# Tuning a nanobody against an actinomycete toxin

The target is a toxin from Actinomycetes, or possibly one domain of it.

Target sequence: MAIEYTESAAKHGLTQPEATHVMLNYRWKVEKFGEPRLPGLPAPDLYIGASPSGQMLEVMSYRQEPRDLVIFHVMPLRTKIRNQALDELERRSNQQ

Starting nanobody: QVQLVESGGGVVQAGGSLRLSCAASGSTSNIAAMAWYRQAPGNVRRLVAAIHTFINYINYEDSVRGRFTISRDNAENTVSLQMNSLKPEDTAIYYCNVYRLDDYFTRVEDSWGQGTQVTVSS

Folding the sequences together gives this model.
Amino acid sequence: MAIEYTESAAKHGLTQPEATHVMLNYRWKVEKFGEPRLPGLPAPDLYIGASPSGQMLEVMSYRQEPRDLVIFHVMPLRTKIRNQALDELERRSNQQ
Amino acid sequence: QVQLVESGGGVVQAGGSLRLSCAASGSTSNIAAMAWYRQAPGNVRRLVAAIHTFINYINYEDSVRGRFTISRDNAENTVSLQMNSLKPEDTAIYYCNVYRLDDYFTRVEDSWGQGTQVTVSS
């Protein structure tokens, strides 16, 4: 699997190892989170969890088949994003 | 905040070619993608082709793949659409669109050109 860690992901001073830690050890994951952000691509996947230092982070990524992952957004978790993610997970759970 | 200037539309016989161009000016530093859409009479505006900046990906609608080529000149913030082997069903108004994202990866604004007519006659 090739991982691209973009300049936009690095903008908030967080590193690729911190982001991948969250993606492997997430507390919450929302596939196709929110509205599509880029033409021809679905909404991105969101991961929320603690970094190795215990800081809660939000990580957004695209999967590019067959084996590529693009991490384009990493920053300290915003309350708005957490609330939106939890609301969406509850909504999806109630649809089952 | 982004101004788009489209050119290159016109009337052409089936099998012919046209090259559309769109220059972006203004607040261009956070452009994440540039795209062409088209709208035929009585239909919704649909994506034709897109070229992305921070991921290495070019997207084409299936009906134009192999006939149309999107390209970008980053120095001039210009996106072009080379349209070859044109068919009557390619007749539409073609719109340029720019996707800008802020530091929080939220879409800043939806910027569209005025559109340029492409008409392909039999």
């Amino acid at each position: 699997m090739a991982i691209e860690y973009t300049e936009s992901a690095a903008k908030h001073g967080l590193t690729q190892p911190e982001a991948t830690h969250v993606m492997l050890n997430y507390r919450w994951k929302v596939e196709k989170f929110g509205e599509p952000r880029l033409p021809g691509l679905p909404a991105p996947d969101l991961y929320i969890g603690a970094s190795p230092s215990g800081q809660m982070l939000e990580v957004m990524s695209y999967r590019q088949e067959p084996r590529d992952l693009v991490i384009f957004h990493v920053m300290p978790l915003r309350t708005k994003i957490r609330n939106q993610a939890l609301d969406e997970l509850e909504r999806r759970s109630n649809q089952q | 905040q982004v101004q788009l200037v489209e050119s290159g539309g016109g009337v052409v016989q089936a099998g012919g070619s046209l090259r559309l161009s769109c220059a972006a000016s203004g607040s261009t530093s956070n452009i994440a993608a540039m795209a062409w859409y088209r709208q035929a009479p009585g239909n919704v505006r649909r994506l034709v082709a897109a070229i992305h900046t921070f991921i290495n990906y070019i997207n084409y609608e299936d009906s134009v793949r192999g006939r149309f080529t999107i390209s970008r000149d980053n120095a001039e913030n210009t996106v072009s659409l080379q349209m070859n082997s044109l068919k009557p069903e390619d007749t539409a108004i073609y719109y340029c669109n720019v996707y800008r994202l802020d530091d929080y990866f939220t879409r800043v604004e939806d910027s569209w050109g005025q559109g340029t007519q492409v008409t392909v006659s039999s």

The site combines a target loop (R37 to L41), hydrophobic strand residues (V70, F72, M75) and the positively charged K11 and R78. Numbering is sequential along each chain, and CDR1 to CDR3 are the nanobody's binding loops.

Every structure and binding verdict here is computed, not measured. Each variant is compared with the parent sequence, the best design so far, and its mutations carry forward only if it improves on that parent.

## Y99M and D103L

Problem: Does this CDR3 variant still hold onto the target as well as before?

Solution: No, it is predicted to hold on far less well. In the parent, Y99 lies against target R37, L38 and P39, and D103 forms a salt bridge with target K11. Leucine cannot pair charges, which may contribute, but the variant has no reliable pose to inspect.

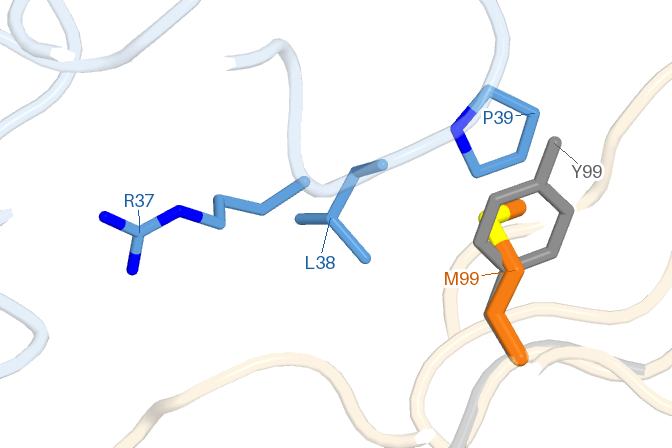
Y99M is overlaid on the parent's pose near target R37, L38 and P39, with the old side chain gray, the new orange and target residues blue. Throughout, dashed lines are the polar contacts of just the one model drawn; the text goes by what most predictions agree on, which may be fewer bonds.

## A32F, F54Y and I55Q

Problem: What would you expect from these CDR1 and CDR2 mutations?

Solution: Expect much weaker binding, probably. The parent's A32 grazes target L38, F54 meets target T6, L38 and F72, and I55 meets target V70. Added bulk or polarity may suit this largely hydrophobic patch poorly, though the new contacts are uncertain.

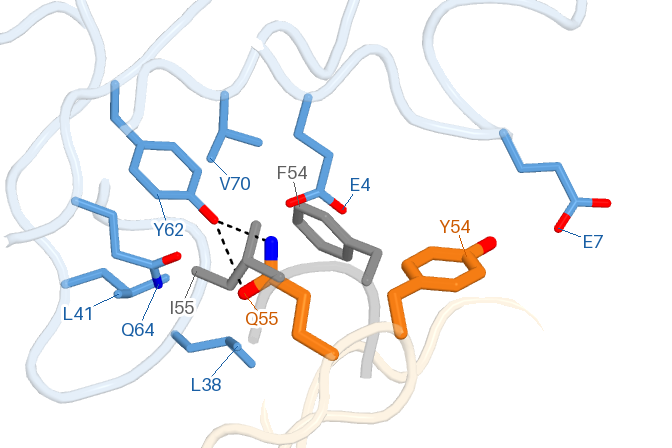
I55Q and F54Y appear near target L38, L41, Y62 and V70.

## A50G, I55L and Y104H

Problem: Do these CDR2 and CDR3 mutations improve recognition of the target?

Solution: No, predicted recognition worsens sharply, and no dependable pose emerges. The mutations remove a methyl group beside target P39, reshape the side chain on target V70 and shrink the ring against target M75 and R78. Any of these could loosen the fit.

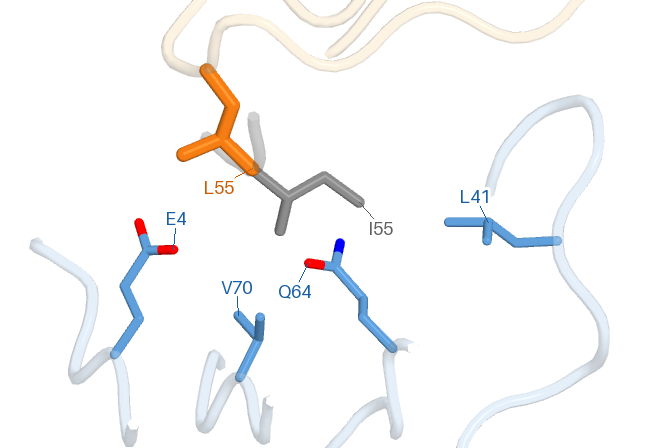
I55L is overlaid on the parent's pose near target L41, Q64 and V70.

## Y57F, Y99L and F105Q

Problem: With three aromatic residues changed across CDR2 and CDR3, does the binder hold on as well?

Solution: No, its predicted hold is weaker and its placement unclear. In the parent, Y57 touches target L41, Y99 lines the same target loop, and F105 rests on target R37 and F72. Losing two rings plausibly costs buried surface.

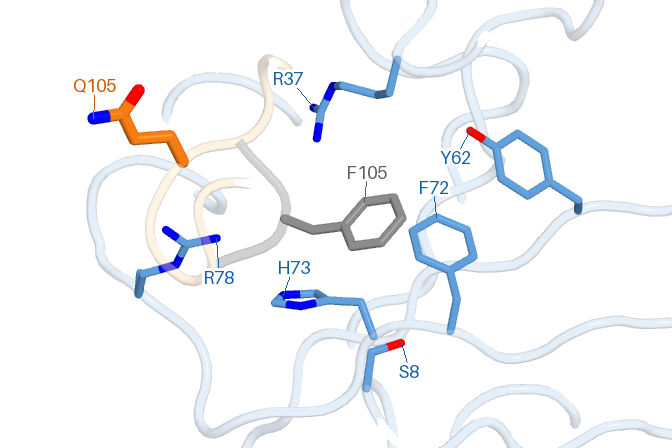
F105Q is overlaid on the parent's pose near target R37, Y62 and F72.

## H52I and D103Y

Problem: What should happen with H52I in CDR2 and D103Y in CDR3?

Solution: Expect weaker binding, likely. I52 contacts target L38 and L41 but loses histidine's hydrogen bond to the target P39 backbone. Y103 trades the salt bridge for hydrogen bonds with target K11 and H12. The new contacts apparently do not repay the losses.

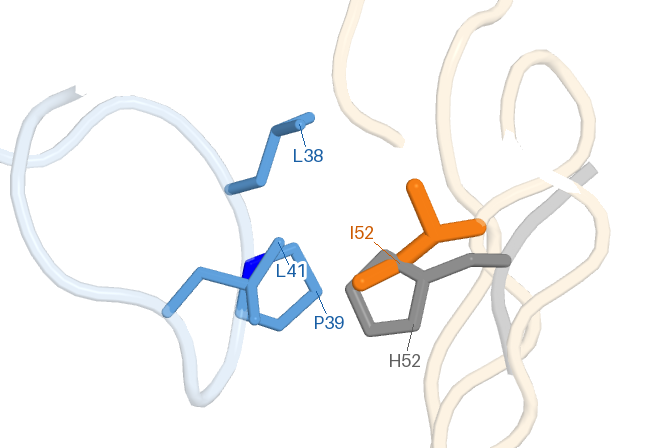
H52I appears beside target L38, P39 and L41.

## F54L and L101P

Problem: Do F54L in CDR2 and L101P in CDR3 confer improved recognition?

Solution: No, predicted recognition is about the same, so the parent stays. L54 keeps target F72 but releases T6 and L38, while P101 gives up only glancing contacts. Binder H52 and I55 now reach target L41, perhaps compensating.

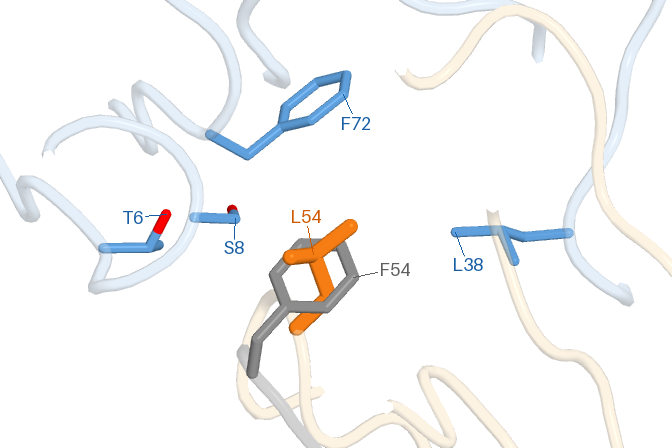
F54L appears with target T6, S8, L38 and F72.

## H52Y and Y99N

Problem: Does this CDR2 and CDR3 variant hold on as well as its parent?

Solution: No, it is predicted to hold on far less well. Both original residues contact target L38 and P39, so two supports for that loop change at once. Without a trustworthy pose, neither mutation can be singled out.

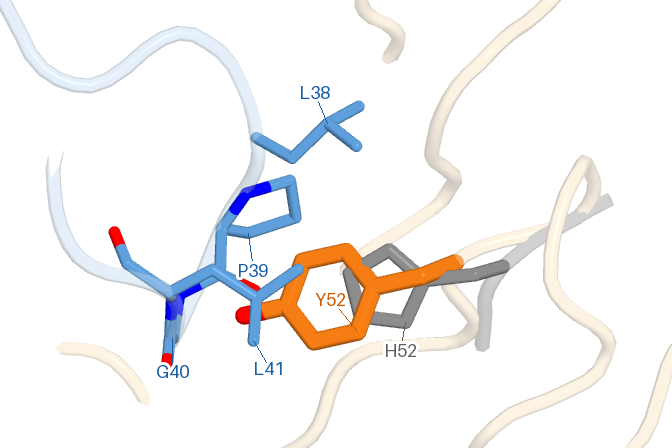
H52Y is overlaid on the parent's pose near target L38 to L41.

## D103S and Y104F

Problem: What would you expect from mutating these CDR3 neighbours?

Solution: Expect weaker binding, probably. F104 preserves tyrosine's contacts with target M75 and R78, including the backbone hydrogen bond. S103 loses the salt bridge to target K11 and only skims the surface, making the missing charge the likelier cause.

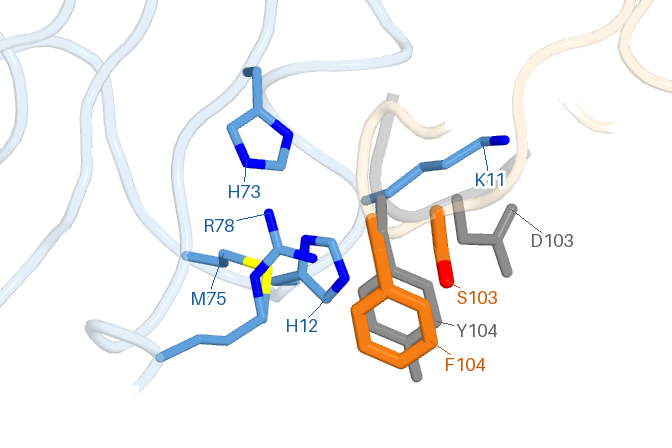
Y104F and D103S appear with target K11, H12, M75 and R78.

## Y99A and T106D

Problem: Does this CDR3 pair improve recognition?

Solution: Yes, predicted recognition improves, and this variant becomes the parent sequence. T106 has no stable partner, whereas D106 forms a salt bridge with target R78. A99 largely withdraws from the target loop, and binder N56 gains a hydrogen bond to target E4. The new charge pair plausibly helps, although its effect is not isolated.

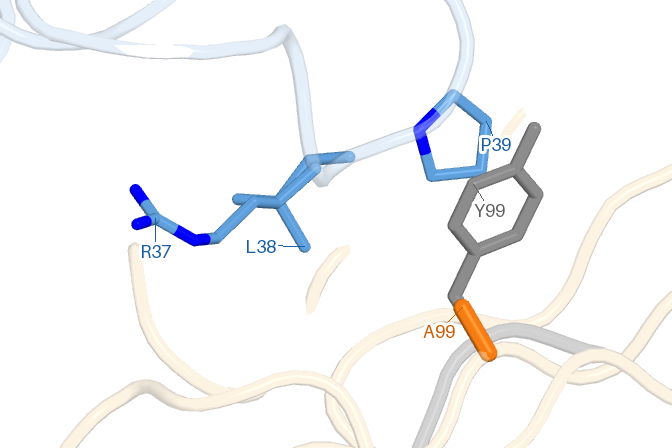
Y99A appears beside target R37, L38 and P39.

## A35I, Y57A and F105Y

Problem: With one mutation in each CDR, does the binder hold on as well?

Solution: No, its predicted hold weakens. I35 touches target P39 as alanine does, and Y105 adds a hydrogen bond to target Y62 while leaving L38 and H73. A57 surrenders most of tyrosine's contact with target L41 and Q64, and binder N56 releases target E4.

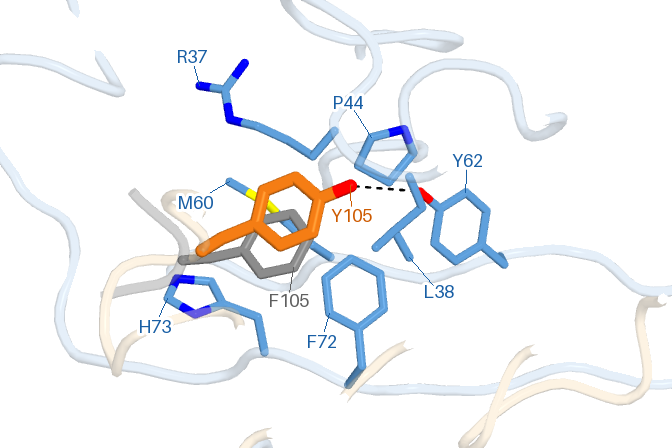
F105Y appears among target R37, M60, Y62 and F72.

## H52M, I55Q and D103Y

Problem: What should these CDR2 and CDR3 mutations do to binding?

Solution: Expect much weaker binding, likely. The variant cannot be placed reliably, but the parent suggests what is at stake. H52 hydrogen-bonds to the target P39 backbone, I55 nestles among target L38, L41, Y62 and F72, and D103 pairs with target K11.

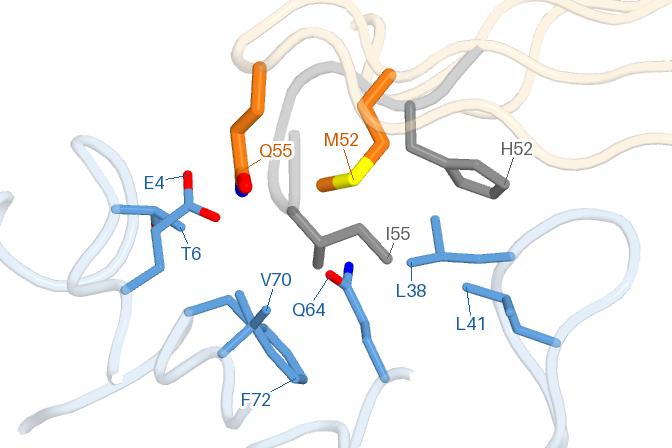
I55Q and H52M are overlaid on the parent's pose near target L38, L41, V70 and F72.

## A35I and F105Y

Problem: Do these CDR1 and CDR3 mutations improve recognition without Y57A?

Solution: No, predicted recognition is roughly unchanged, and the parent stays. Y105 again hydrogen-bonds to target Y62. I35 meets target P39, but binder A33, A50 and H52 stop resting against that proline. Comparison with the version carrying Y57A suggests that Y57 is useful in this background.

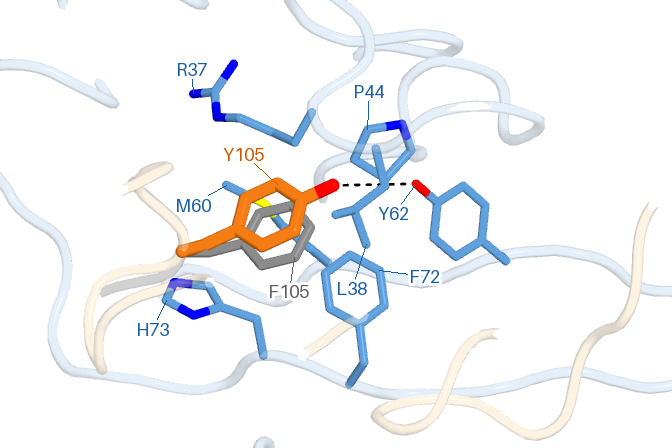
F105Y appears with target R37, P44, Y62 and H73.

## N56Y and R107Y

Problem: With new tyrosines in CDR2 and CDR3, does the binder hold on as well?

Solution: No, it is predicted to hold on less well. Y56 exchanges the hydrogen bond to target E4 for a backbone bond to target Q64, and Y107 leans on target R37. The pose shifts, taking binder A33, A35 and A50 off target P39, which may outweigh the gains.

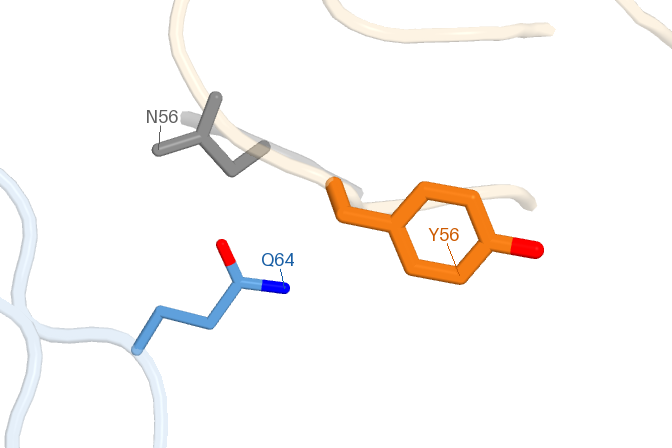
N56Y appears near target Q64, with the old binder overlaid on the new pose.

## A50Y and Y104N

Problem: What would you expect from adding a ring in CDR2 and removing one in CDR3?

Solution: Expect far weaker binding, probably. Tyrosine may crowd the space A50 occupies beside target P39, while asparagine offers less surface than Y104 to target H12 and M75. No convincing pose is available to check either idea.

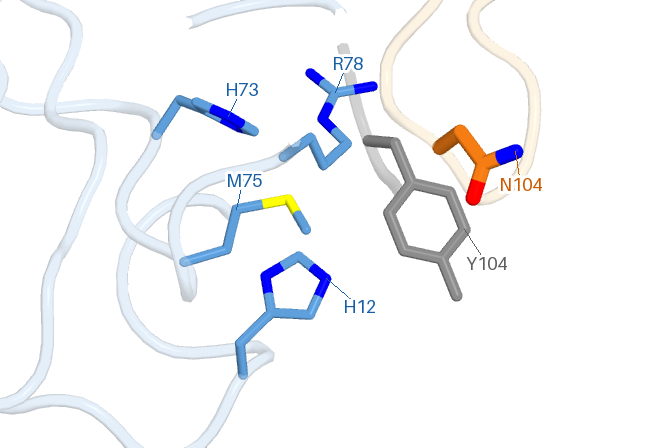
Y104N is overlaid on the parent's pose near target H12, M75 and R78.

## A99N, F105G and D106T

Problem: Do these CDR3 mutations confer improved recognition?

Solution: No, predicted recognition worsens. G105 keeps the backbone hydrogen bond to target R37 but has no ring for the pocket lined by target P44, M60, F72 and H73. T106 loses the salt bridge to target R78, and N99 only brushes the target loop.

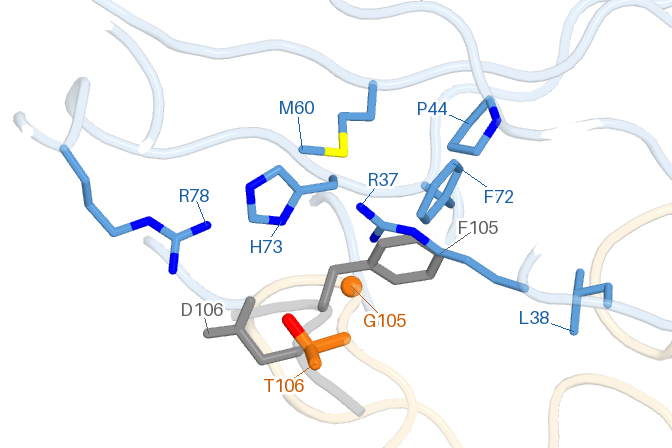
F105G and D106T appear with target R37, M60, F72 and R78.

## H52Y and F105Y

Problem: With these CDR2 and CDR3 tyrosines together, does the binder hold on as well?

Solution: Yes, and far better, according to the prediction, so this becomes the parent sequence. Y52 retains the hydrogen bond to the target P39 backbone and lies along target L38, G40 and L41. Y105 hydrogen-bonds to target Y62, and binder F54 gains target L38, L41 and F72.

Since F105Y with A35I is roughly neutral, Y52 or the pairing may drive the gain. H52Y also appears in the poor Y99N variant, so its value probably depends on its neighbours.

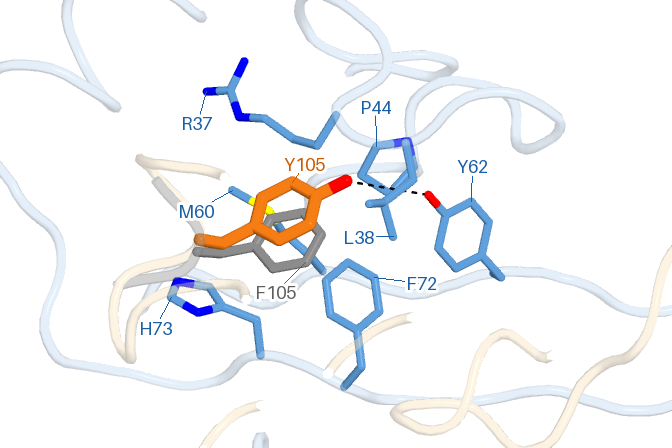
F105Y appears beside target P44, M60, Y62 and F72.

## A35I, Y57A and A99Y

Problem: What should happen with these mutations across the three CDRs?

Solution: Expect stronger binding, probably, and this variant becomes the parent sequence. Its predecessor's A35 has no stable contact and A99 very little. Now I35 and framework L47 reach target P39, and the restored Y99 covers target L38 and P39.

A57 again gives up most contact with target L41 and Q64. Better enclosure of the proline may outweigh that loss, especially with binder Y52 and F54 covering target L41.

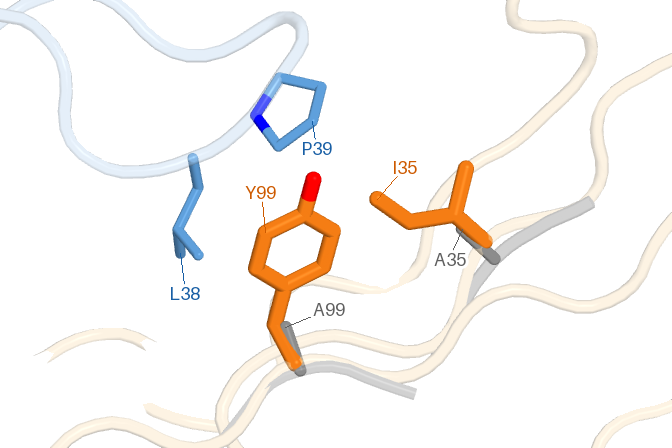
A99Y and A35I appear beside target L38 and P39.

## Y99L and Y105G

Problem: Does replacing these CDR3 tyrosines improve recognition?

Solution: No, predicted recognition worsens greatly. L99 still contacts target L38 and P39, but G105 keeps only its backbone bond to target R37. Binder Y104 also loses its backbone bond to target R78. The vacated aromatic pocket is the likeliest explanation.

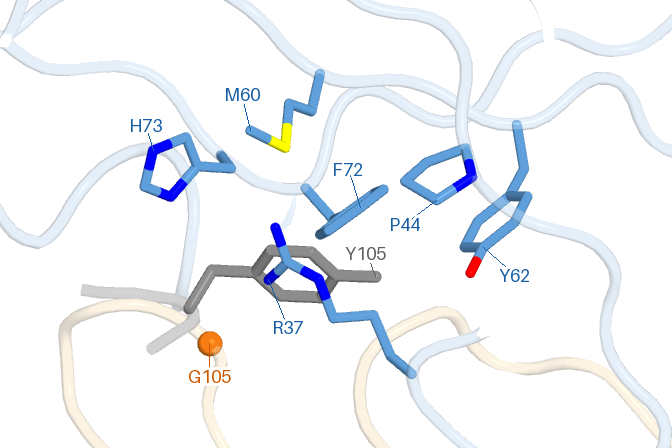
Y105G appears among target R37, P44, M60, F72 and H73.

## F54S and V108I

Problem: Does this CDR2 and CDR3 variant still hold on as well as before?

Solution: No, its predicted hold is far weaker. S54 makes a backbone hydrogen bond to target S8 but abandons L38, L41, Y62 and F72, and I108 loses valine's contact with target R37. Given the earlier tolerance of leucine at binder position 54, lost hydrophobic bulk is a plausible cause.

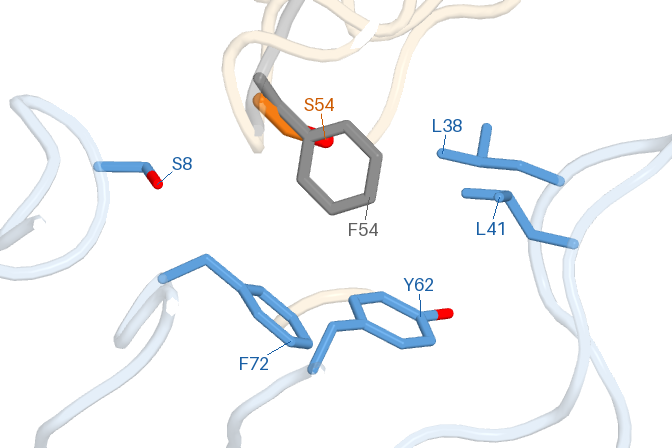
F54S appears with target S8, L38, L41, Y62 and F72.

## What this target wants from a binder

The best design carries A35I, H52Y, Y57A, F105Y and T106D, with position 99 back at tyrosine. Its modelled interface is confident, and it is predicted to bind far better than the start.

Final sequence: QVQLVESGGGVVQAGGSLRLSCAASGSTSNIAAMIWYRQAPGNVRRLVAAIYTFINAINYEDSVRGRFTISRDNAENTVSLQMNSLKPEDTAIYYCNVYRLDDYYDRVEDSWGQGTQVTVSS

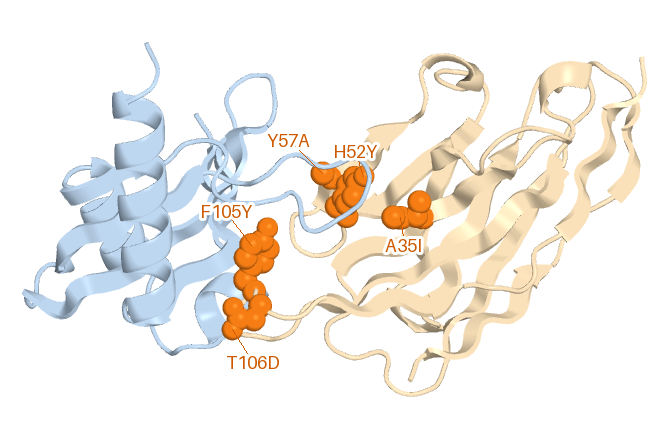
The whole final complex shows the target in pale blue, the binder in pale orange and the side chains that differ from the start as orange spheres.

The predictions favor enclosing the target's L38 to L41 loop. Binder I35, L47 and Y99 surround its proline, while Y52 hydrogen-bonds to its backbone. Hydrophobic F54 and I55 cover target L41, Y62 and F72, and N56 supplies a polar partner for target E4.

In CDR3, they favor aromatic rings at 104, against target H12 and M75, and at 105, in the pocket around target M60 and F72. Acidic residues flank those rings, with D103 pairing with target K11 and D106 with target R78 and K80.

They disfavor variants that remove those charges, put glycine at binder position 105, place polar residues at 54 or 55, or add bulk at 50 or 56. Because the mutations come in groups, these preferences are inferences, and positions 52, 57 and 99 especially need judging alongside their neighbours.